Q: The target is a bacterial HTH hxlR-type domain-containing protein: MQNFHPNGNCPIRDVLSRLGDKWSMLVLITLHTNGTMRFSDIHKTIADVSQRMLTVTLRTLESDGLVKRKVYAEVPPRVEYCLTERGLSLIPHLEGLVNWALQQMPGIMESREKNDSVQKPM

The starting design is a 90-residue minibinder: SEEELYEELKELVEEAIEYWFGGDDEKFKEKLEEAIEVLLALKGDKESVEDLATDYAHYYAVLYPEEYGDPEKADDFLRNFVESVVEAVR

Predicted starting complex, target first:
């Protein structure tokens, strides 16, 4: 908390801007669950991500040291991804969010439906 | 042979990405069409063809940003290449 400045230099702001999307979280969870994976296997596992979005996501995760890329110049060539120790250290926090969402989603959906159906008429 | 087809695929994908970065759309398209024919000869089903094309295109898309300094263009190569393969096997 000592470095928390909501409108200034704030580590959580930076983390959220880079990793706070669903693709980053899904990739990290997928690699945790399955271990080292080829690019095509990651793409198939995350059903609706485009190849472009997956590549951008992996590049960002690699740049932040959360994912490691392994390149094998064999025939056919192989590019694989796995979690680093830093990436692994993030997993319990993501799992905490997932568990919170599972517990709270029924109430969230109930509240959302009530608020959506009470919209003022034009 | 299968080994000869994999060597041909390697050369075609390498040429395709070079033409892509060189801006020669006609030659890129020509190499892409040749690569699709080899992919179809190597794999007998749509999913296997898509997987192979994806891994090959991604391999070169990873290598080319260091040489050309344009990772977004390399990502566009991957998308364009794989979408064309998927369309061809539909």
């Amino acid at each position: 908390m000592q470095n928390f400045h909501p409108n200034g230099n704030c580590p959580i702001r930076d983390v959220l801007s880079r990793l706070g999307d669903k693709w980053s979280m899904l990739v990290l969870i997928t690699l945790h669950t399955n271990g080292t994976m080829r690019f095509s296997d990651i793409h198939k596992t995350i059903a609706d991500v485009s190849q472009r979005m997956l590549t951008v996501t992996l590049r960002t995760l690699e740049s932040d040291g959360l994912v490691k890329r392994k390149v094998y110049a064999e025939v056919p060539p192989r590019v694989e991804y796995c979690l680093t120790e830093r990436g692994l250290s993030l997993i319990p926090h993501l799992e905490g969010l997932v568990n919170w969402a599972l517990q709270q989603m029924p109430g969230i959906m109930e509240s959302r439906e009530k608020n959506d159906s009470v919209q003022k008429p034009m | 042979s299968e080994e000869e087809l994999y060597e041909e695929l390697k050369e075609l994908v390498e040429e395709a990405i070079e033409y892509w970065f060189g801006g020669d759309d006609e030659k890129f398209k020509e190499k892409l069409e040749e690569a699709i024919e080899v992919l179809l000869a190597l794999k007998g089903d749509k999913e296997s063809v898509e997987d192979l094309a994806t891994d090959y295109a991604h391999y070169y898309a990873v290598l080319y940003p260091e040489e050309y300094g344009d990772p977004e263009k390399a990502d566009d190569f991957l998308r364009n290449f794989v979408e064309s393969v998927v369309e061809a096997v539909r």

Where do they meet?

A: Binder helix 3 lies across the target's F39, S40 and K44 and reaches a largely nonpolar patch from V71 to Y81, which helix 1 also touches. Helix 4 faces the target's Q51, R52, T55 and R59. These structures and all the binding effects, however plausible, are computed rather than measured.

Q: Does Y6V+D76E make it a weaker binder?

A: Yes, it is predicted to be weaker. Binder Y6 covers the target's V75 and P76, whereas the smaller valine reaches only V75. Binder E76 keeps the charge of D76 but loses its salt bridge to target R52. Either loss could matter.

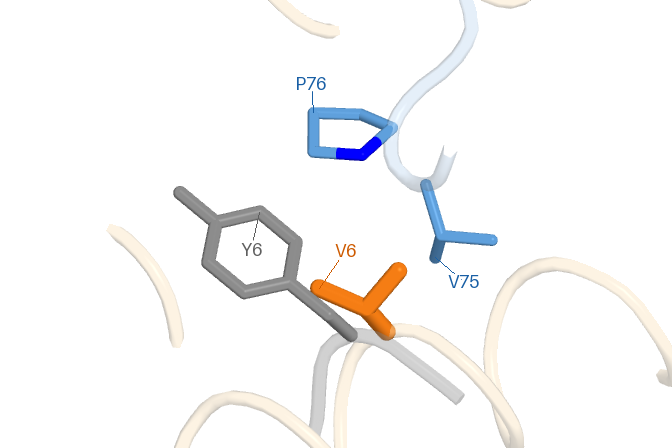
Y6V beside target V75 and P76, with the old side chain gray, the new one orange and target residues blue. Dashes in these pictures mark polar contacts in a single prediction; the text counts only contacts that most of the models share.

Q: Would it bind better or worse after D75E+V82A?

A: Worse, the prediction says. In the current lead, D75 pairs with target R59 and touches T55, while binder V82 rests on target Q51. The mutant has no reliable pose, so the effects of a longer acid and a smaller nonpolar group cannot be traced.

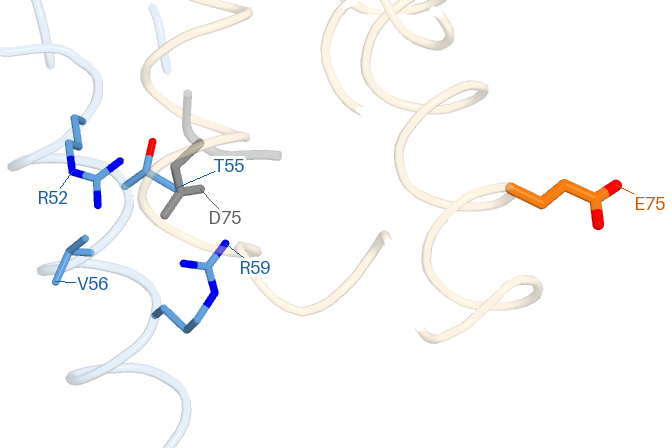
D75E overlaid on the earlier pose, near target R52, T55, V56 and R59.

Q: Does P71R+D76V impair binding?

A: Yes, modelled binding is impaired. Binder P71 lies against target R59, and binder D76 pairs with target R52. The mutant's placement is uncertain, but adding a positive charge and removing a negative one plausibly suits these arginines poorly.

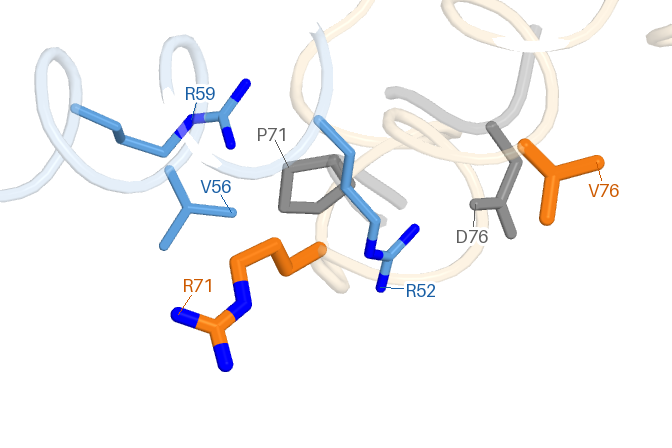
P71R+D76V overlaid on the earlier pose, near target R52, V56 and R59.

Q: Would K43F+R79E tighten or loosen the grip?

A: Neither, by prediction, so the current lead stays. Binder E79 gains a salt bridge to target R52, while loop position 43 makes no lasting contact either way. Binder P71 and D75 lose their packing against target R59 and T55, which may offset the gain.

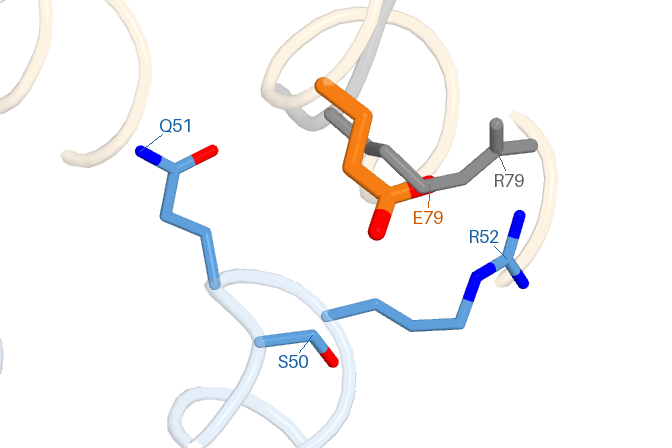
R79E beside target S50, Q51 and R52.

Q: Does Y59M strengthen or weaken the complex?

A: It weakens the predicted complex. The binder's tyrosine spans target V71, A73, P77 and V79, and methionine keeps only the last two. Binder L63 picks up contacts on that patch, but apparently cannot replace a broad aromatic ring.

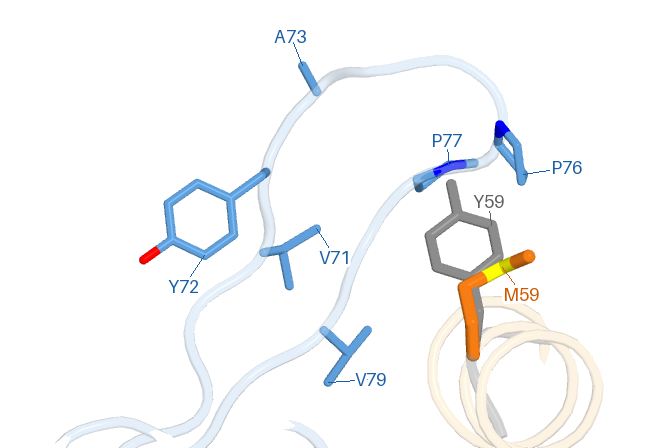
Y59M against the target patch that includes V71, A73, P77 and V79.

Q: Does T54W+D75Q give a weaker binder?

A: Yes, weaker binding is expected. Tryptophan keeps the threonine's contacts with target F39 and S40 and adds H43 and Q51, but binder L78 loses its hold on F39. Glutamine hydrogen-bonds to target Q51 and gives up the salt bridge to R59. The new contacts seem not to repay those lost.

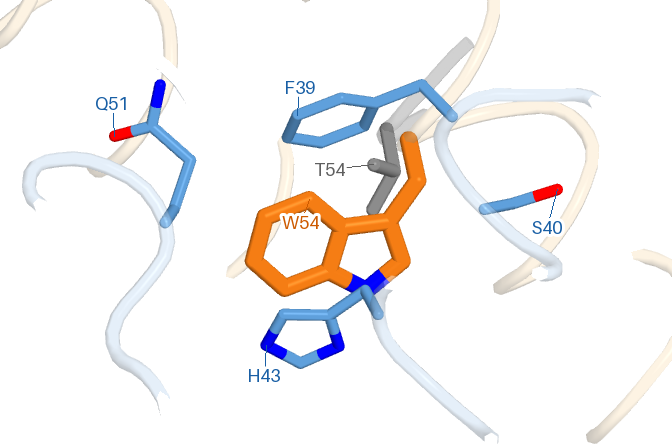
T54W among target F39, S40, H43 and Q51.

Q: Is binding better or worse with D55K+L78R?

A: Far worse, as modelled. Binder D55 pairs with target R38 and hydrogen-bonds to S40, including its backbone, while binder L78 sits against target F39 and Q51. No dependable pose emerges, but lysine would bring like charge toward R38, and arginine would put charge into a nonpolar contact.

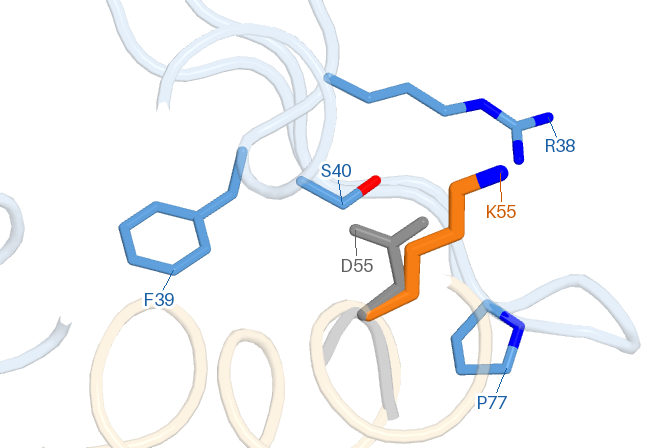
D55K overlaid on the earlier pose, near target R38, F39, S40 and P77.

Q: Does H58D+Y59W impair binding?

A: Yes, predicted binding suffers greatly. Binder H58 nestles against target F39, V79 and Y81, hydrogen-bonding to the last, and binder Y59 covers the adjoining patch. The new arrangement is uncertain, though burying an acid could be costly and tryptophan may not fit.

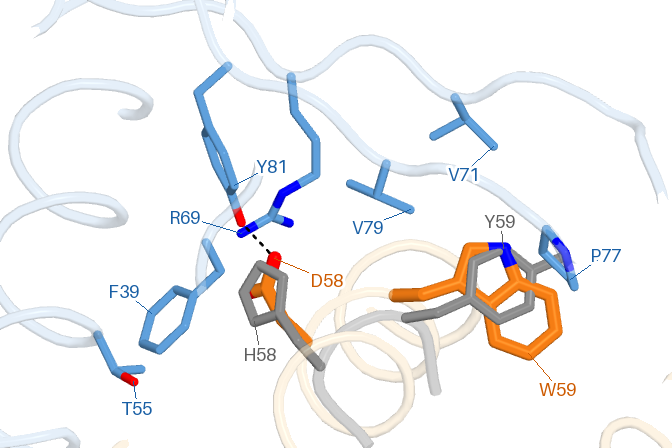
H58D+Y59W with target residues including F39, V71, P77, V79 and Y81.

Q: Would G44E+R79E tighten or loosen the grip?

A: It tightens the predicted grip greatly, and this mutant becomes the current lead. Binder E79 again pairs with target R52, replacing a like charge, while binder E44 has no steady target contact. Since R79E brings no net gain alongside K43F, that bridge alone does not explain the result. G44E may help through the loop's shape or charge, or K43F may mask a benefit.

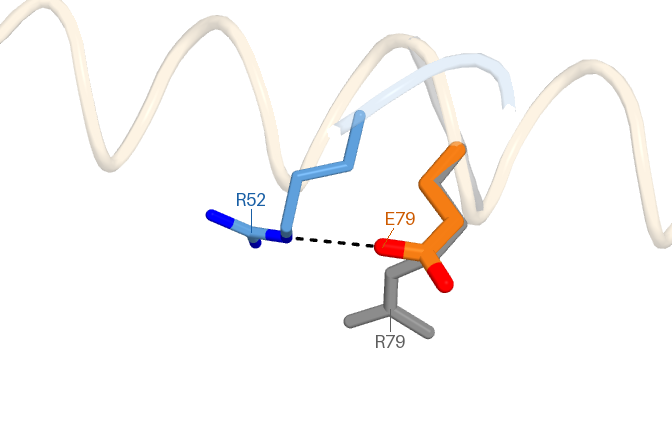
R79E beside target R52.

Q: Does A57F+D76R strengthen or weaken that complex?

A: It weakens it sharply in the prediction. Binder positions 76 and 79 both lose their salt bridges to target R52, and binder D75 loses its bridge to target R59. An arginine among these acids probably upsets the charge pairing. Position 57 stays off the target, though phenylalanine could disturb the binder's own packing.

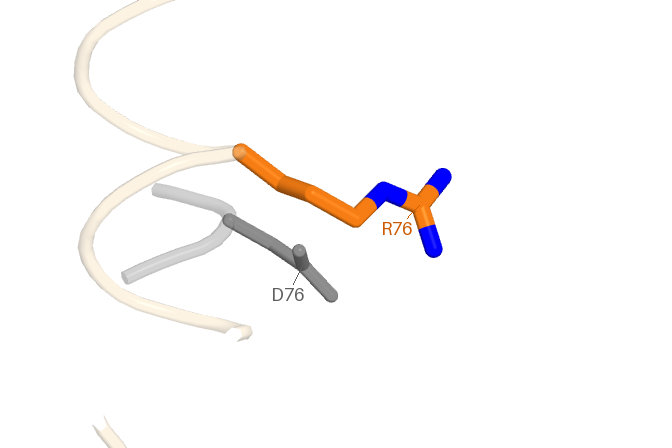
D76R with the old binder overlaid on the new pose and no target residue near enough to draw.

Q: Does Y6Q+Y56I make it a weaker binder?

A: No, it is predicted to be stronger, and both edits join the current lead. Binder Q6 touches target V75 and P76, where Y6 by now reaches only P76. Binder I56 keeps target P77 but releases P76, while binder L52 and K10 settle against P76 and P77 respectively. Smaller side chains may let this target loop seat more closely.

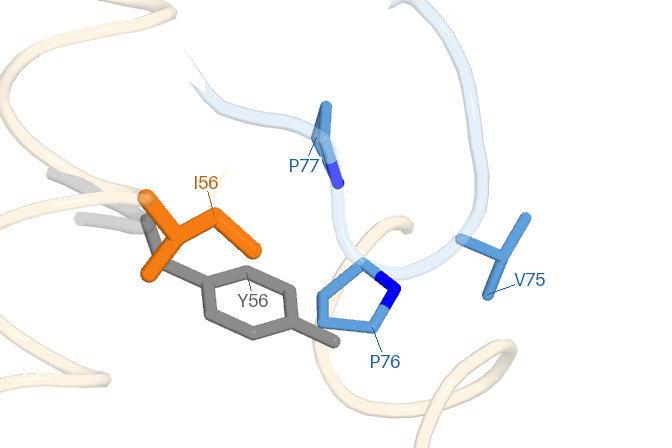
Y56I beside target V75, P76 and P77.

Q: Would it bind better or worse after E66Y?

A: Better, as computed, so the edit is carried forward. Binder E66 gives up a salt bridge to target R69, and the tyrosine makes no stable target contact. However, neighboring binder E67 now pairs with both R59 and R69 of the target. The benefit is probably indirect, through a rearranged loop.

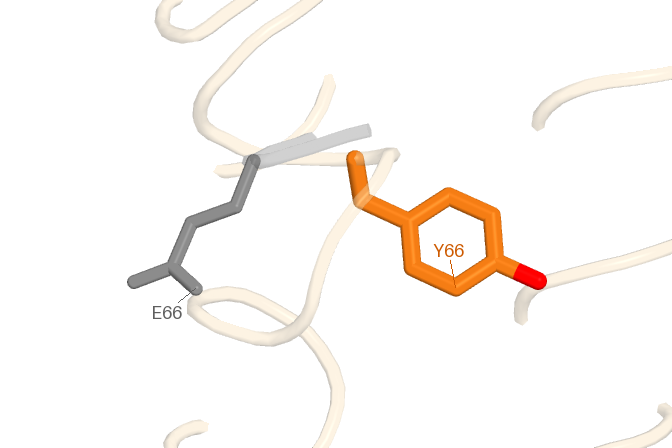
E66Y with the old binder overlaid on the new pose and no target residue within drawing range.

Q: Does T54I+V62S impair binding?

A: Yes, severely, according to the prediction. Binder I54 still meets target F39 and S40, and binder S62 trades packing against target R69 for a hydrogen bond. Binder E67 loses both salt bridges, which may be the main cost, though neither edit can be singled out.

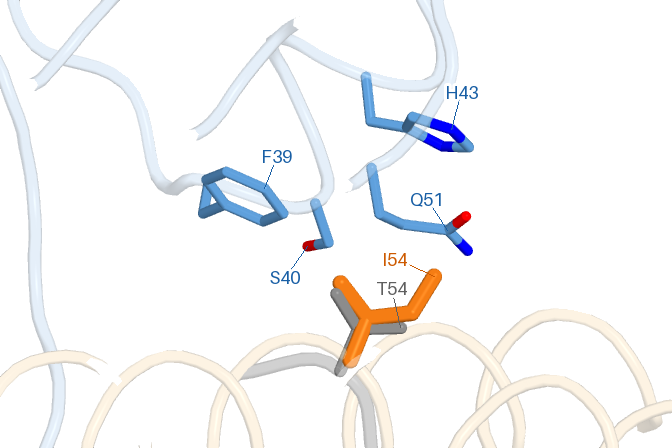
T54I among target F39, S40, H43 and Q51.

Q: Would D55L tighten or loosen the grip?

A: It is expected to loosen it greatly. In the current lead, D55 hydrogen-bonds to the backbone and side chain of target S40. Leucine is of similar size but can make neither bond. That is the likely cause, although the mutant cannot be placed with confidence.

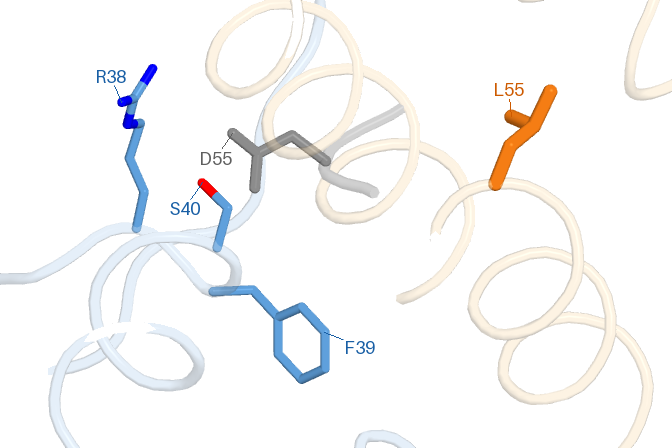
D55L overlaid on the earlier pose, near target R38, F39 and S40.

Q: Does Q6Y+V82I strengthen or weaken the complex?

A: It does neither in the prediction, and the current lead stands. Tyrosine touches target V75 and P76 as glutamine does, while binder I82 loses the valine's contact with target Q51. This tolerance hints that Y56I matters more than Y6Q in their joint gain, without proving it.

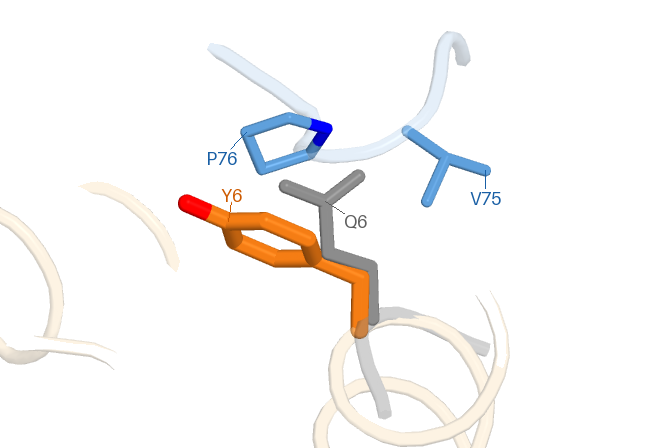
Q6Y beside target V75 and P76.

Q: Does I56Y+Y64H give a weaker binder?

A: Yes, a far weaker one as modelled. Binder Y56 regains target P76, but binder L52 loses it, and binder Q6 and D51 lose packing against target V75 and K44. This fits a preference for a smaller residue at 56, although Y64H could contribute indirectly from the binder's loop.

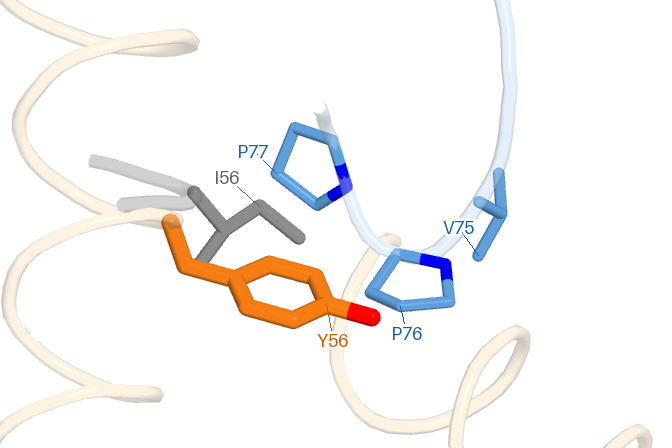
I56Y beside target V75, P76 and P77.

Q: Would it bind better or worse after V62I+D75E?

A: Much worse, by prediction. Binder I62 only grazes target R69, against which valine packs. Binder E75 keeps the bridge to target R59, but binder E67 loses its bridges to both arginines. Each edit adds just one carbon, which suggests that the spacing here is exacting.

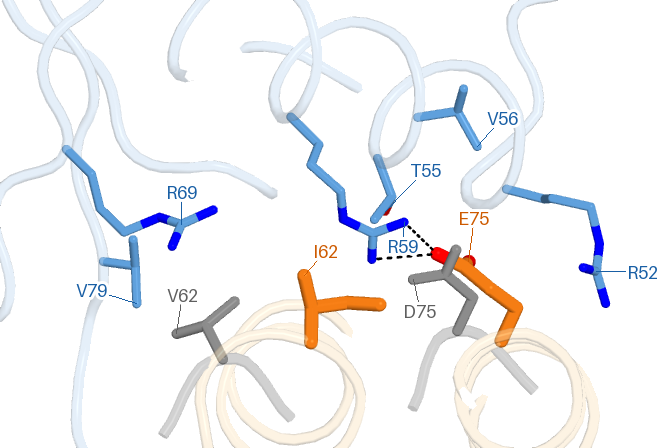
V62I+D75E with target residues including R52, T55, R59 and R69.

Q: Which design comes out best overall?

A: The one carrying Y6Q+G44E+Y56I+E66Y+R79E, which has a confidently modelled interface and is predicted to bind far better than the start: SEEELQEELKELVEEAIEYWFGGDDEKFKEKLEEAIEVLLALKEDKESVEDLATDIAHYYAVLYPYEYGDPEKADDFLENFVESVVEAVR

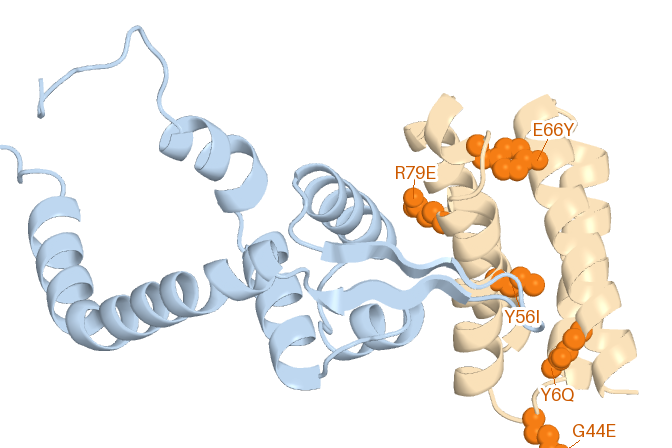
The whole final complex, with the target pale blue, the binder pale orange and side chains that differ from the start as orange spheres.

Q: What does this target want from a binder?

A: The predictions favor a helix 3 with aspartate at 55 to hydrogen-bond to target S40, histidine at 58 against target F39 and Y81, and tyrosine at 59 across the target's nonpolar patch. Compact isoleucine appears to suit binder position 56, beside target P77, while position 6 seems to accept glutamine or tyrosine.

Around that core, they favor acids facing the target's positive charges: binder E47 and D51 toward K44, binder E67 toward R59 and R69, binder D75 toward R59, and binder D76 toward R52. Binder Y66 and the E44 and E79 pair are favored too, though none holds a steady target contact in the final complex.

They argue against a nonpolar residue at binder position 55 or losing the ring at 59. Less certainly, because the edits come in pairs, they disfavor positive charge at 55, 71, 76 or 78, an acid at 58, extra bulk at 54, longer acids at 75 or 76, and replacing V62 with serine or isoleucine.